Our target was a peptidase S26 domain-containing protein from Actinomycetota.

Target sequence: MATGQPGRRSPVRRFRVVEASMEPTLSPGDGVVAIRSRRARRGEIRVFEHPERPDFWLIKRVDHVRGDRFEAVSDNPGAGAVDSRVFGDVPIAGSYRVVWTVSAGR

Starting nanobody, numbered sequentially along the chain: QVQLVESGGGLVQAGDSLRLSCAASGLDSRDYVMGWFRQAPGREREFVASIRYSGYTNYGTDSVKGRFAISRDNAKNTMYLQMNSLKPEDTAVYYCAAVPWIDSPGLPAYWGQGTQVTVSS

In silico complex, binder last:
């Protein structure tokens, strides 16, 4: 049974930041607008699905692009030990490039 | 309560092999990437290898890739590092780590106490 969520396949999605991995760039409560894009470049921020938990989305900065995959890192120095080198790379397919951010009133 | 217990270290000659083990308990394996780090005297802790619950692996350097092989047994919640063709430069304390996918107060990183690997020339 597929209860496909229309927003999951949309070319444009909104996400709410709920973790601190991208501080100070993004803080919990911030909103982002992201577009589905097959072209990843170093330095952009992308939202991608957790490899082991469906419907759970992560937000990280692209560090390296390797073919159809990218390595992602956290902007938060306190979280820097937890980065893409530990996790390995993830698929570009199905991920979203952040194009707009909305601060939660800082 | 999370526990990571390393074993398998020791003193060996250059060219020898060792197999490290890390038994984990008290964590949801899907929330964590399991990995090995090492620290030689006077050096920063260095990423060696990691493995996802699915079996997807990653290695820190080209020198390690091809000589070391990480694996896991999900039924035993245990991961292994097979180290072949050991060199004196591989001498270090090797640490097992469980590193969370998310930075969350409820999902801290966990570290083992370390196991010494010494490779004599």
């Amino acid at each position: 049974m597929a209860t496909g969520q229309p927003g999951r396949r949309s070319p444009v999605r909104r996400f709410r930041v709920v973790e601190a991995s991208m501080e100070p760039t993004l803080s919990p409560g911030d909103g982002v607008v992201a577009i589905r894009s097959r072209r990843a470049r170093r330095g952009e921020i992308r939202v991608f699905e957790h490899p082991e938990r469906p419907d759970f989305w992560l937000i990280k900065r692209v560090d390296h692009v390797r073919g159809d995959r990218f390595e992602a890192v956290s902007d938060n120095p306190g979280a820097g030990a937890v980065d893409s080198r530990v996790f390995g790379d993830v698929p570009i397919a199905g991920s979203y490039r952040v194009v707009w951010t909305v601060s939660a009133g800082r | 309560q999370v526990q990571l217990v390393e074993s398998g270290g020791g003193l060996v000659q250059a060219g020898d092999s060792l197999r490290l083990s890390c038994a984990a308990s008290g964590l949801d394996s899907r929330d964590y990437v399991m990995g090995w780090f090492r620290q030689a005297p006077g050096r920063e802790r260095e990423f060696v290898a990691s493995i996802r619950y699915s079996g997807y692996t990653n290695y820190g350097t080209d020198s390690v890739k091809g000589r070391f092989a990480i694996s896991r047994d999900n039924a035993k919640n245990t991961m292994y590092l097979q180290m072949n063709s050991l060199k004196p430069e591989d001498t270090a304390v090797y640490y097992c780590a469980a590193v969370p996918w998310i930075d969350s107060p409820g999902l801290p990183a966990y570290w083992g106490q370390g196991t010494q690997v010494t490779v004599s020339s």

Every structure and change in binding here was predicted by computation, and none was measured.

## Trial 1: W101E

We began in the binder's CDR3 with W101E, which was predicted to grip the target more loosely than the current lead, our starting design. W101 had rested against the target's H50, P51, L58 and F87, while the glutamate variant could not be placed with confidence. Presumably a smaller, charged side chain was a poor partner for this largely nonpolar patch.

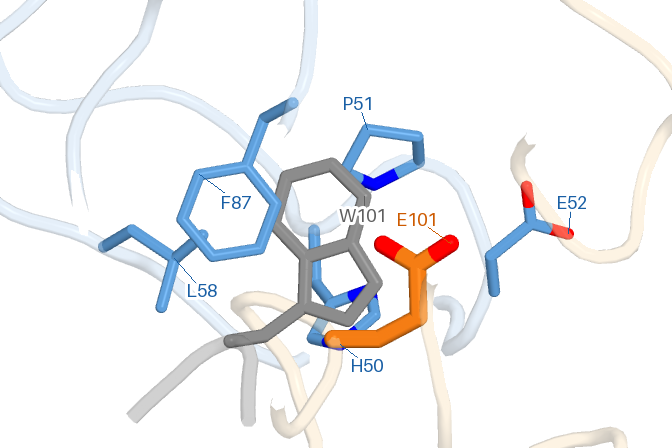
W101E laid onto the earlier design's pose, with the old side chain in gray, the new one in orange, and target H50, P51, L58 and F87 in blue. Each close-up shows one of several predicted models, with close polar atoms joined by dashes; the text follows the consensus of the predictions, so the two can differ.

## Trial 2: D31L

Next came D31L in CDR1, and its computed effect on binding was unfavorable. The binder's D31 had formed a salt bridge with the target's R53. With leucine there, no reliable complex emerged, plausibly because a hydrocarbon side chain offered the arginine no opposite charge.

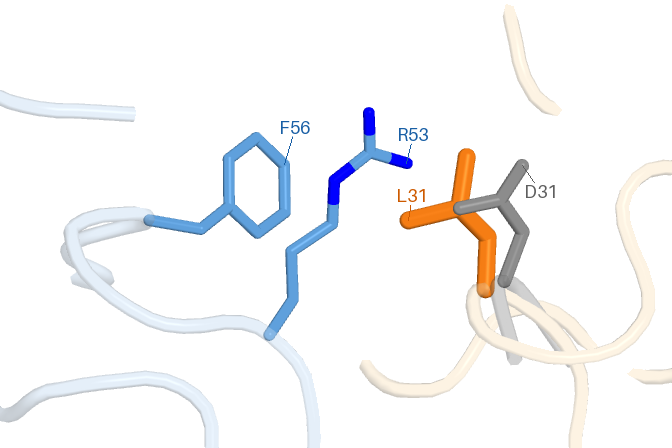
D31L beside target R53 and F56.

## Trial 3: R52S

When the binder took on R52S in CDR2, the predicted result was a loss of binding. R52 had sat near the target's R69, a like charge, but it had also hydrogen-bonded to the backbone of target F87 and D89. The serine variant's position was uncertain. Those bonds may have been worth more than any relief from repulsion.

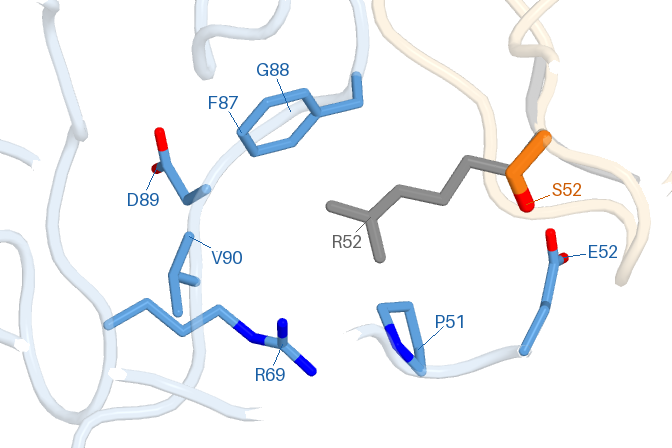
R52S with target R69, F87 and D89.

## Trial 4: R30Y

Once R30Y was in CDR1, the expected affinity was lower. The binder's R30 had been close to the target's R53, so you might have thought that removing a positive charge would help. Yet the tyrosine variant found no convincing pose, and the contacts did not explain why.

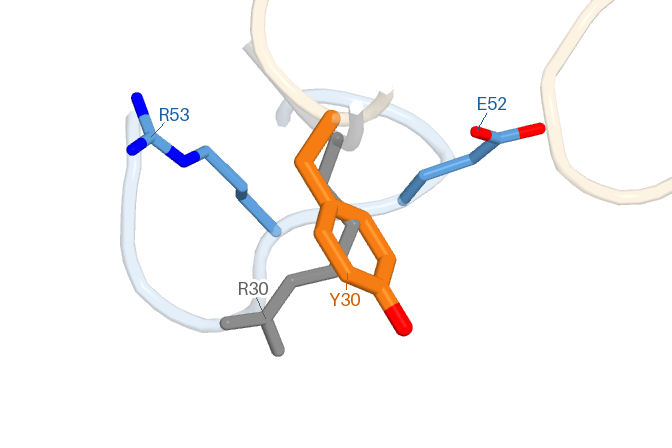
R30Y near target E52 and R53.

## Trial 5: R52W

With R52W, the binder was modelled as holding the target less tightly than the current lead did. The arginine's hydrogen bonds to the backbone of target F87 and D89 were again at stake, and no dependable arrangement appeared. Since both small serine and bulky tryptophan fell short, the likely requirement was arginine's combination of reach and hydrogen-bond donors.

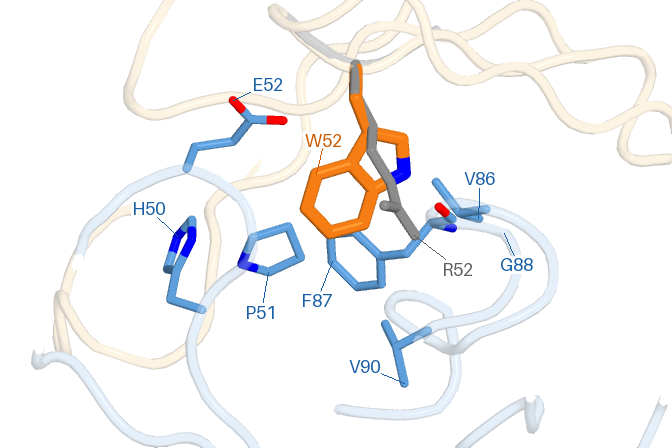
R52W laid onto the earlier design's pose, among target P51, E52, F87 and G88.

## Trial 6: S50L

For S50L, also in CDR2, the predicted effect on binding was adverse. The binder's S50 had both nestled against the target's V86 and hydrogen-bonded to its backbone. The leucine variant could not be positioned reliably. Leucine lacks the hydroxyl for that bond, and it may also have crowded the site.

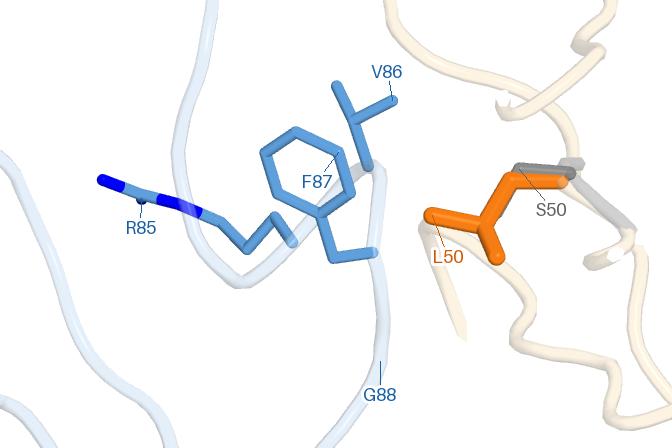
S50L laid onto the earlier design's pose, beside target R85, V86 and F87.

## Trial 7: N58Q

Giving CDR2 the edit N58Q led to a computed loss of binding. The binder's N58 had hydrogen-bonded to the backbone of target R85 and lain against G88. Glutamine carries the same amide on a side chain one carbon longer, yet it left the pose unresolved. Perhaps the extra length put the amide out of register.

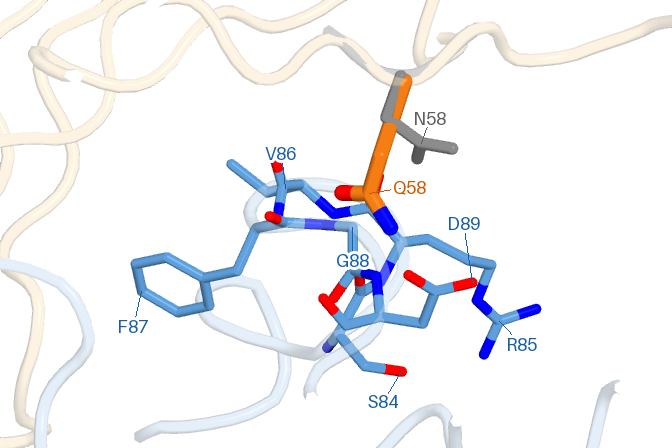
N58Q laid onto the earlier design's pose, along target R85, V86 and G88.

## Trial 8: D31G

Back in CDR1, D31G brought a lower predicted affinity. Glycine left no side chain to pair with the target's R53, and no trustworthy complex was found. Leucine and glycine have little in common, so the simplest reading was that both missed the aspartate's salt bridge.

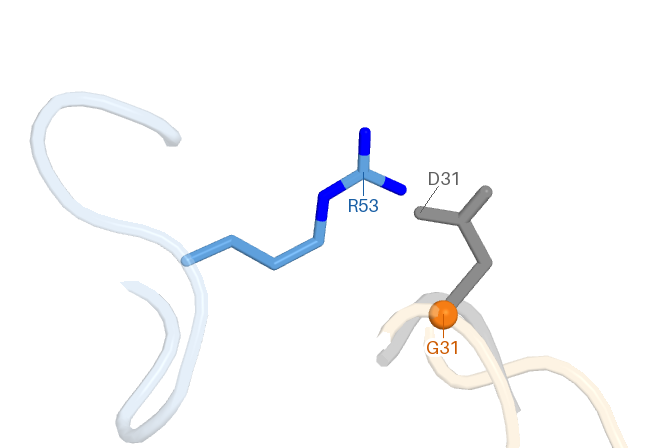
D31G opposite target R53.

## Trial 9: S54D

Once S54D was made in CDR2, the expected grip was looser than the current lead's. The binder's S54 had hydrogen-bonded to the target's E52, whereas the aspartate variant had no clear placement. Swapping a hydroxyl donor for a carboxylate probably turned that attraction into repulsion.

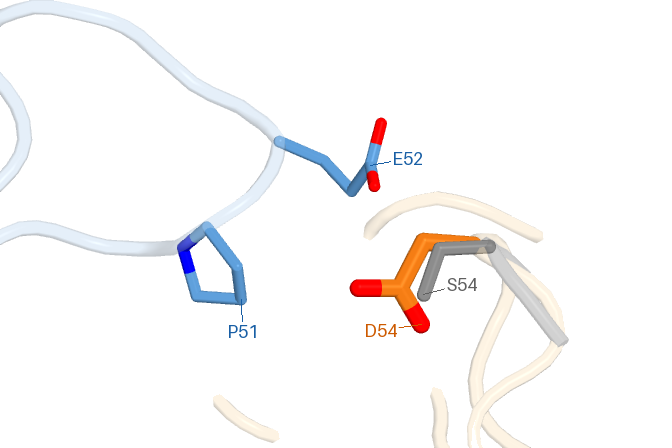
S54D next to target P51 and E52.

## Trial 10: V99E

The edit V99E in CDR3 was computed to be unfavorable for binding. The binder's V99 had packed against the target's V82 and V86, and with glutamate the fit was in doubt. Pressing a charge against valines would cost it water without supplying a polar partner, which may explain the result.

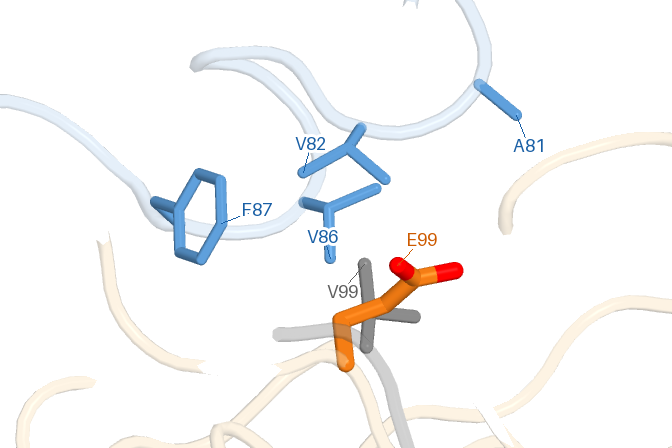
V99E laid onto the earlier design's pose, with target A81, V82, V86 and F87.

## Trial 11: Y53S

When CDR2 took on Y53S, the modelled result was weaker binding. The binder's Y53 had only grazed the target's E52, yet the serine variant yielded no credible pose. So faint a contact did not account for the loss. Nothing had been carried forward so far, and the starting design remained the current lead.

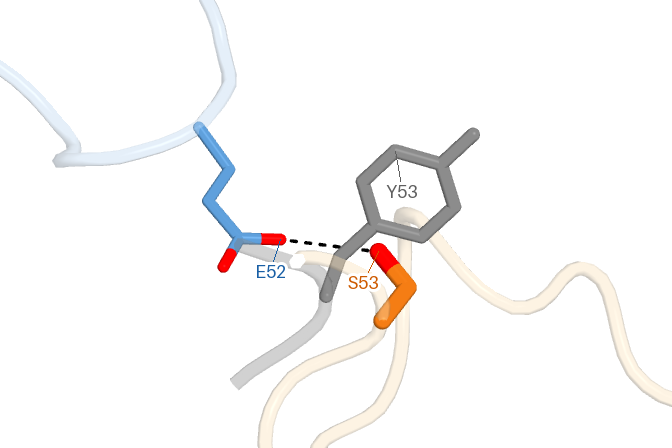
Y53S near target E52.

## Trial 12: D103S

With D103S in CDR3, the predicted affinity was far higher. The binder's D103 had touched the target's S21 and A79 and hydrogen-bonded through its backbone to E19, but this had placed its negative charge near that glutamate.

Serine kept the bond to E19 and the contact with S21. It gave up A79, but settled against the target's A20 and formed a backbone-to-backbone hydrogen bond with it. Elsewhere, the binder's S54 gained a bond from its backbone to target E52. Removing the repulsion probably let CDR3 sit more snugly against this target loop. We carried D103S forward in the current lead.

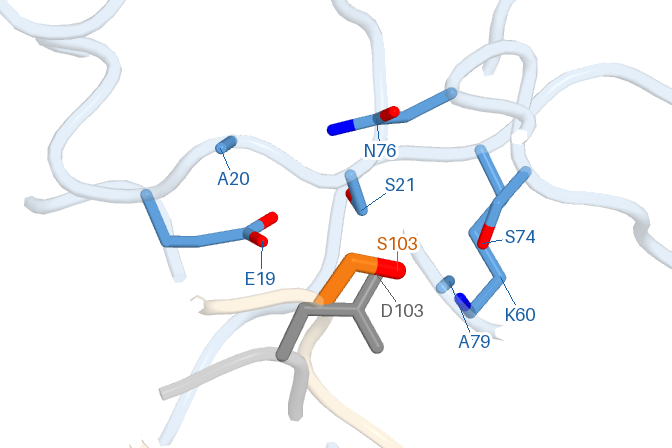
D103S with target E19, A20, S21 and A79.

## Trial 13: W101H

Adding W101H was predicted to leave the binder with a far looser grip than the current lead. In that lead, W101 lay against the target's H50, P51, L58 and F87, and its backbone hydrogen-bonded to K60. Histidine kept an aromatic ring but gave no well-defined complex. Taken with the glutamate result, this suggested that the patch needed tryptophan's broad, mostly nonpolar face.

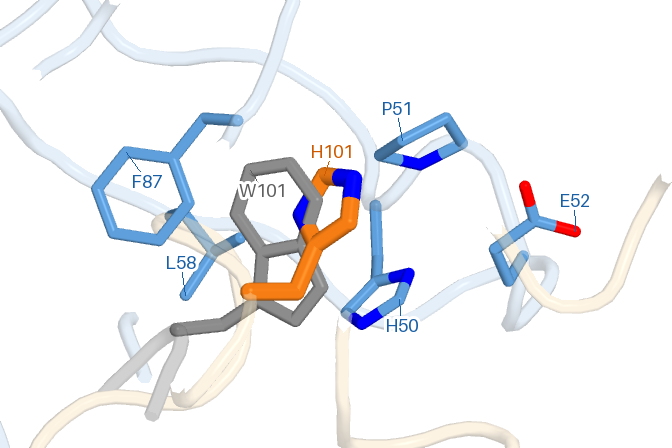
W101H among target H50, P51, L58 and F87.

## Trial 14: R52N

For R52N, the computed effect on binding was strongly unfavorable. In the current lead, the binder's R52 leaned on target P51 and still bonded to the backbone of F87 and D89, despite nearby R69. The asparagine variant's orientation could not be pinned down. Asparagine can donate hydrogen bonds, but like serine it was probably too short to stand in for arginine.

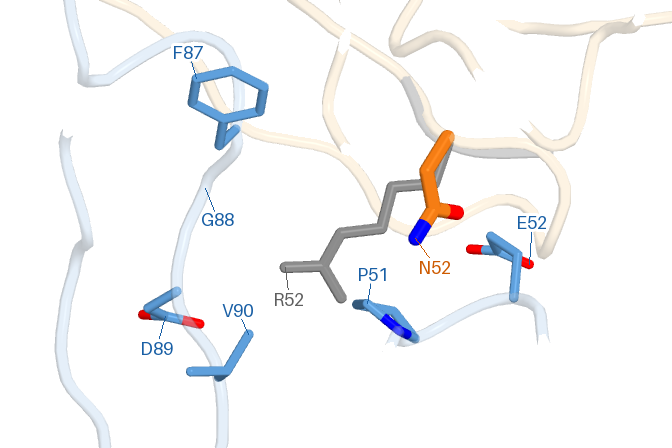
R52N laid onto the earlier design's pose, with target P51, F87 and D89.

## Trial 15: S103L

When the binder took on S103L, the predicted result was an improvement in binding. Leucine preserved the serine's backbone hydrogen bonds with target E19 and A20, along with its packing against A20 and S21. It also reached the target's N76 and the helical residues G78 and A79.

Elsewhere, the binder's R52 was no longer close to target R69, and the binder's N58 lost touch with target G88. Serine and leucine both avoided a negative charge near E19, and leucine's further gain likely came from covering more surface. L103 was carried forward in the current lead.

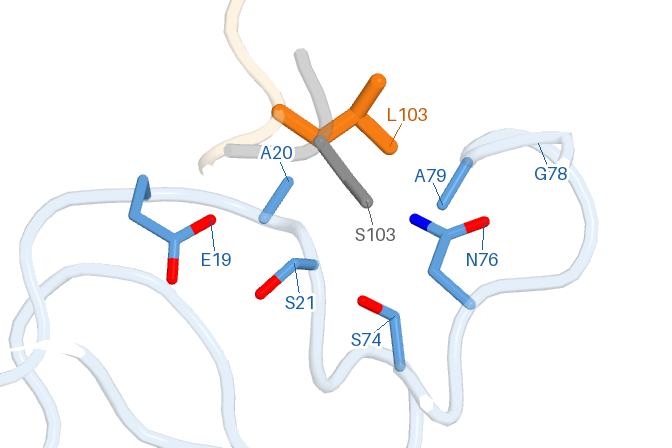
S103L with target E19, A20, S21, N76, G78 and A79.

## Trial 16: Y53E

Once Y53E was in CDR2, the expected affinity was far lower than the current lead's. The tyrosine had made only glancing contact with the target's E52, and the glutamate variant could not be placed securely. Like charges may have contributed, but neutral serine had also done worse here. The tyrosine might have supported the loop's shape, though the contacts left that open.

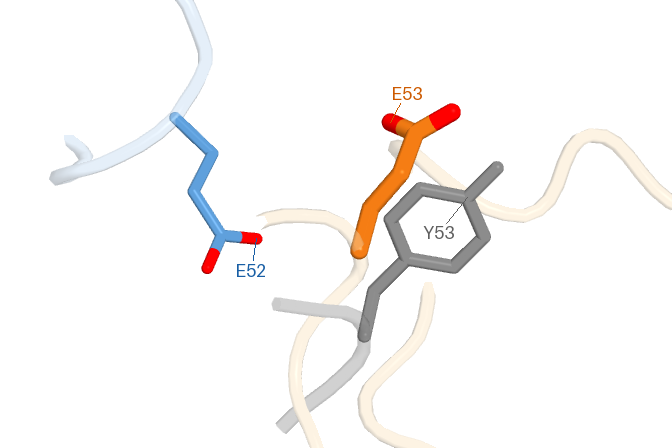
Y53E near target E52.

## The design and its target

The best design overall came from trial 15 and differed from the start only by D103L. It was predicted to bind far better, with a confidently modelled interface.

Final sequence: QVQLVESGGGLVQAGDSLRLSCAASGLDSRDYVMGWFRQAPGREREFVASIRYSGYTNYGTDSVKGRFAISRDNAKNTMYLQMNSLKPEDTAVYYCAAVPWILSPGLPAYWGQGTQVTVSS

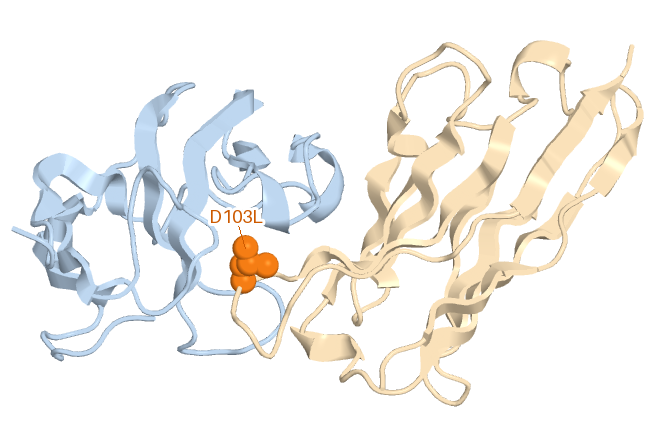
The final complex, with the target in pale blue, the binder in pale orange, and the side chain changed by D103L as orange spheres.

So what did this target want from a binder? At binder position 103, the predictions favored an uncharged side chain near target E19. Leucine did best of those tried, reaching N76, G78 and A79 while its backbone bonded to E19 and A20. They also favored nonpolar packing, with the large W101 over the target's H50, P51, L58 and F87, and V99 against V86 and its neighbors. The binder's V33, F37 and F47 gathered around V86 as well, though they were never varied.

The preferred polar partners were specific: the binder's acidic D31 for target R53, the long R52 for the backbone of F87 and D89, the small S50 for the backbone of V86, and the hydroxyl of S54 for E52. Keeping the binder's R30, Y53 and N58 was also favored, for less certain reasons.

The predictions argued against acids facing the target's E19, E52 or nonpolar patches, against extra bulk at binder position 50, and against shrinking W101 or R52. They also cautioned against removing a residue just because it sat near a like charge. That helped at binder position 103, but every replacement tried at 30 and 52 weakened predicted binding.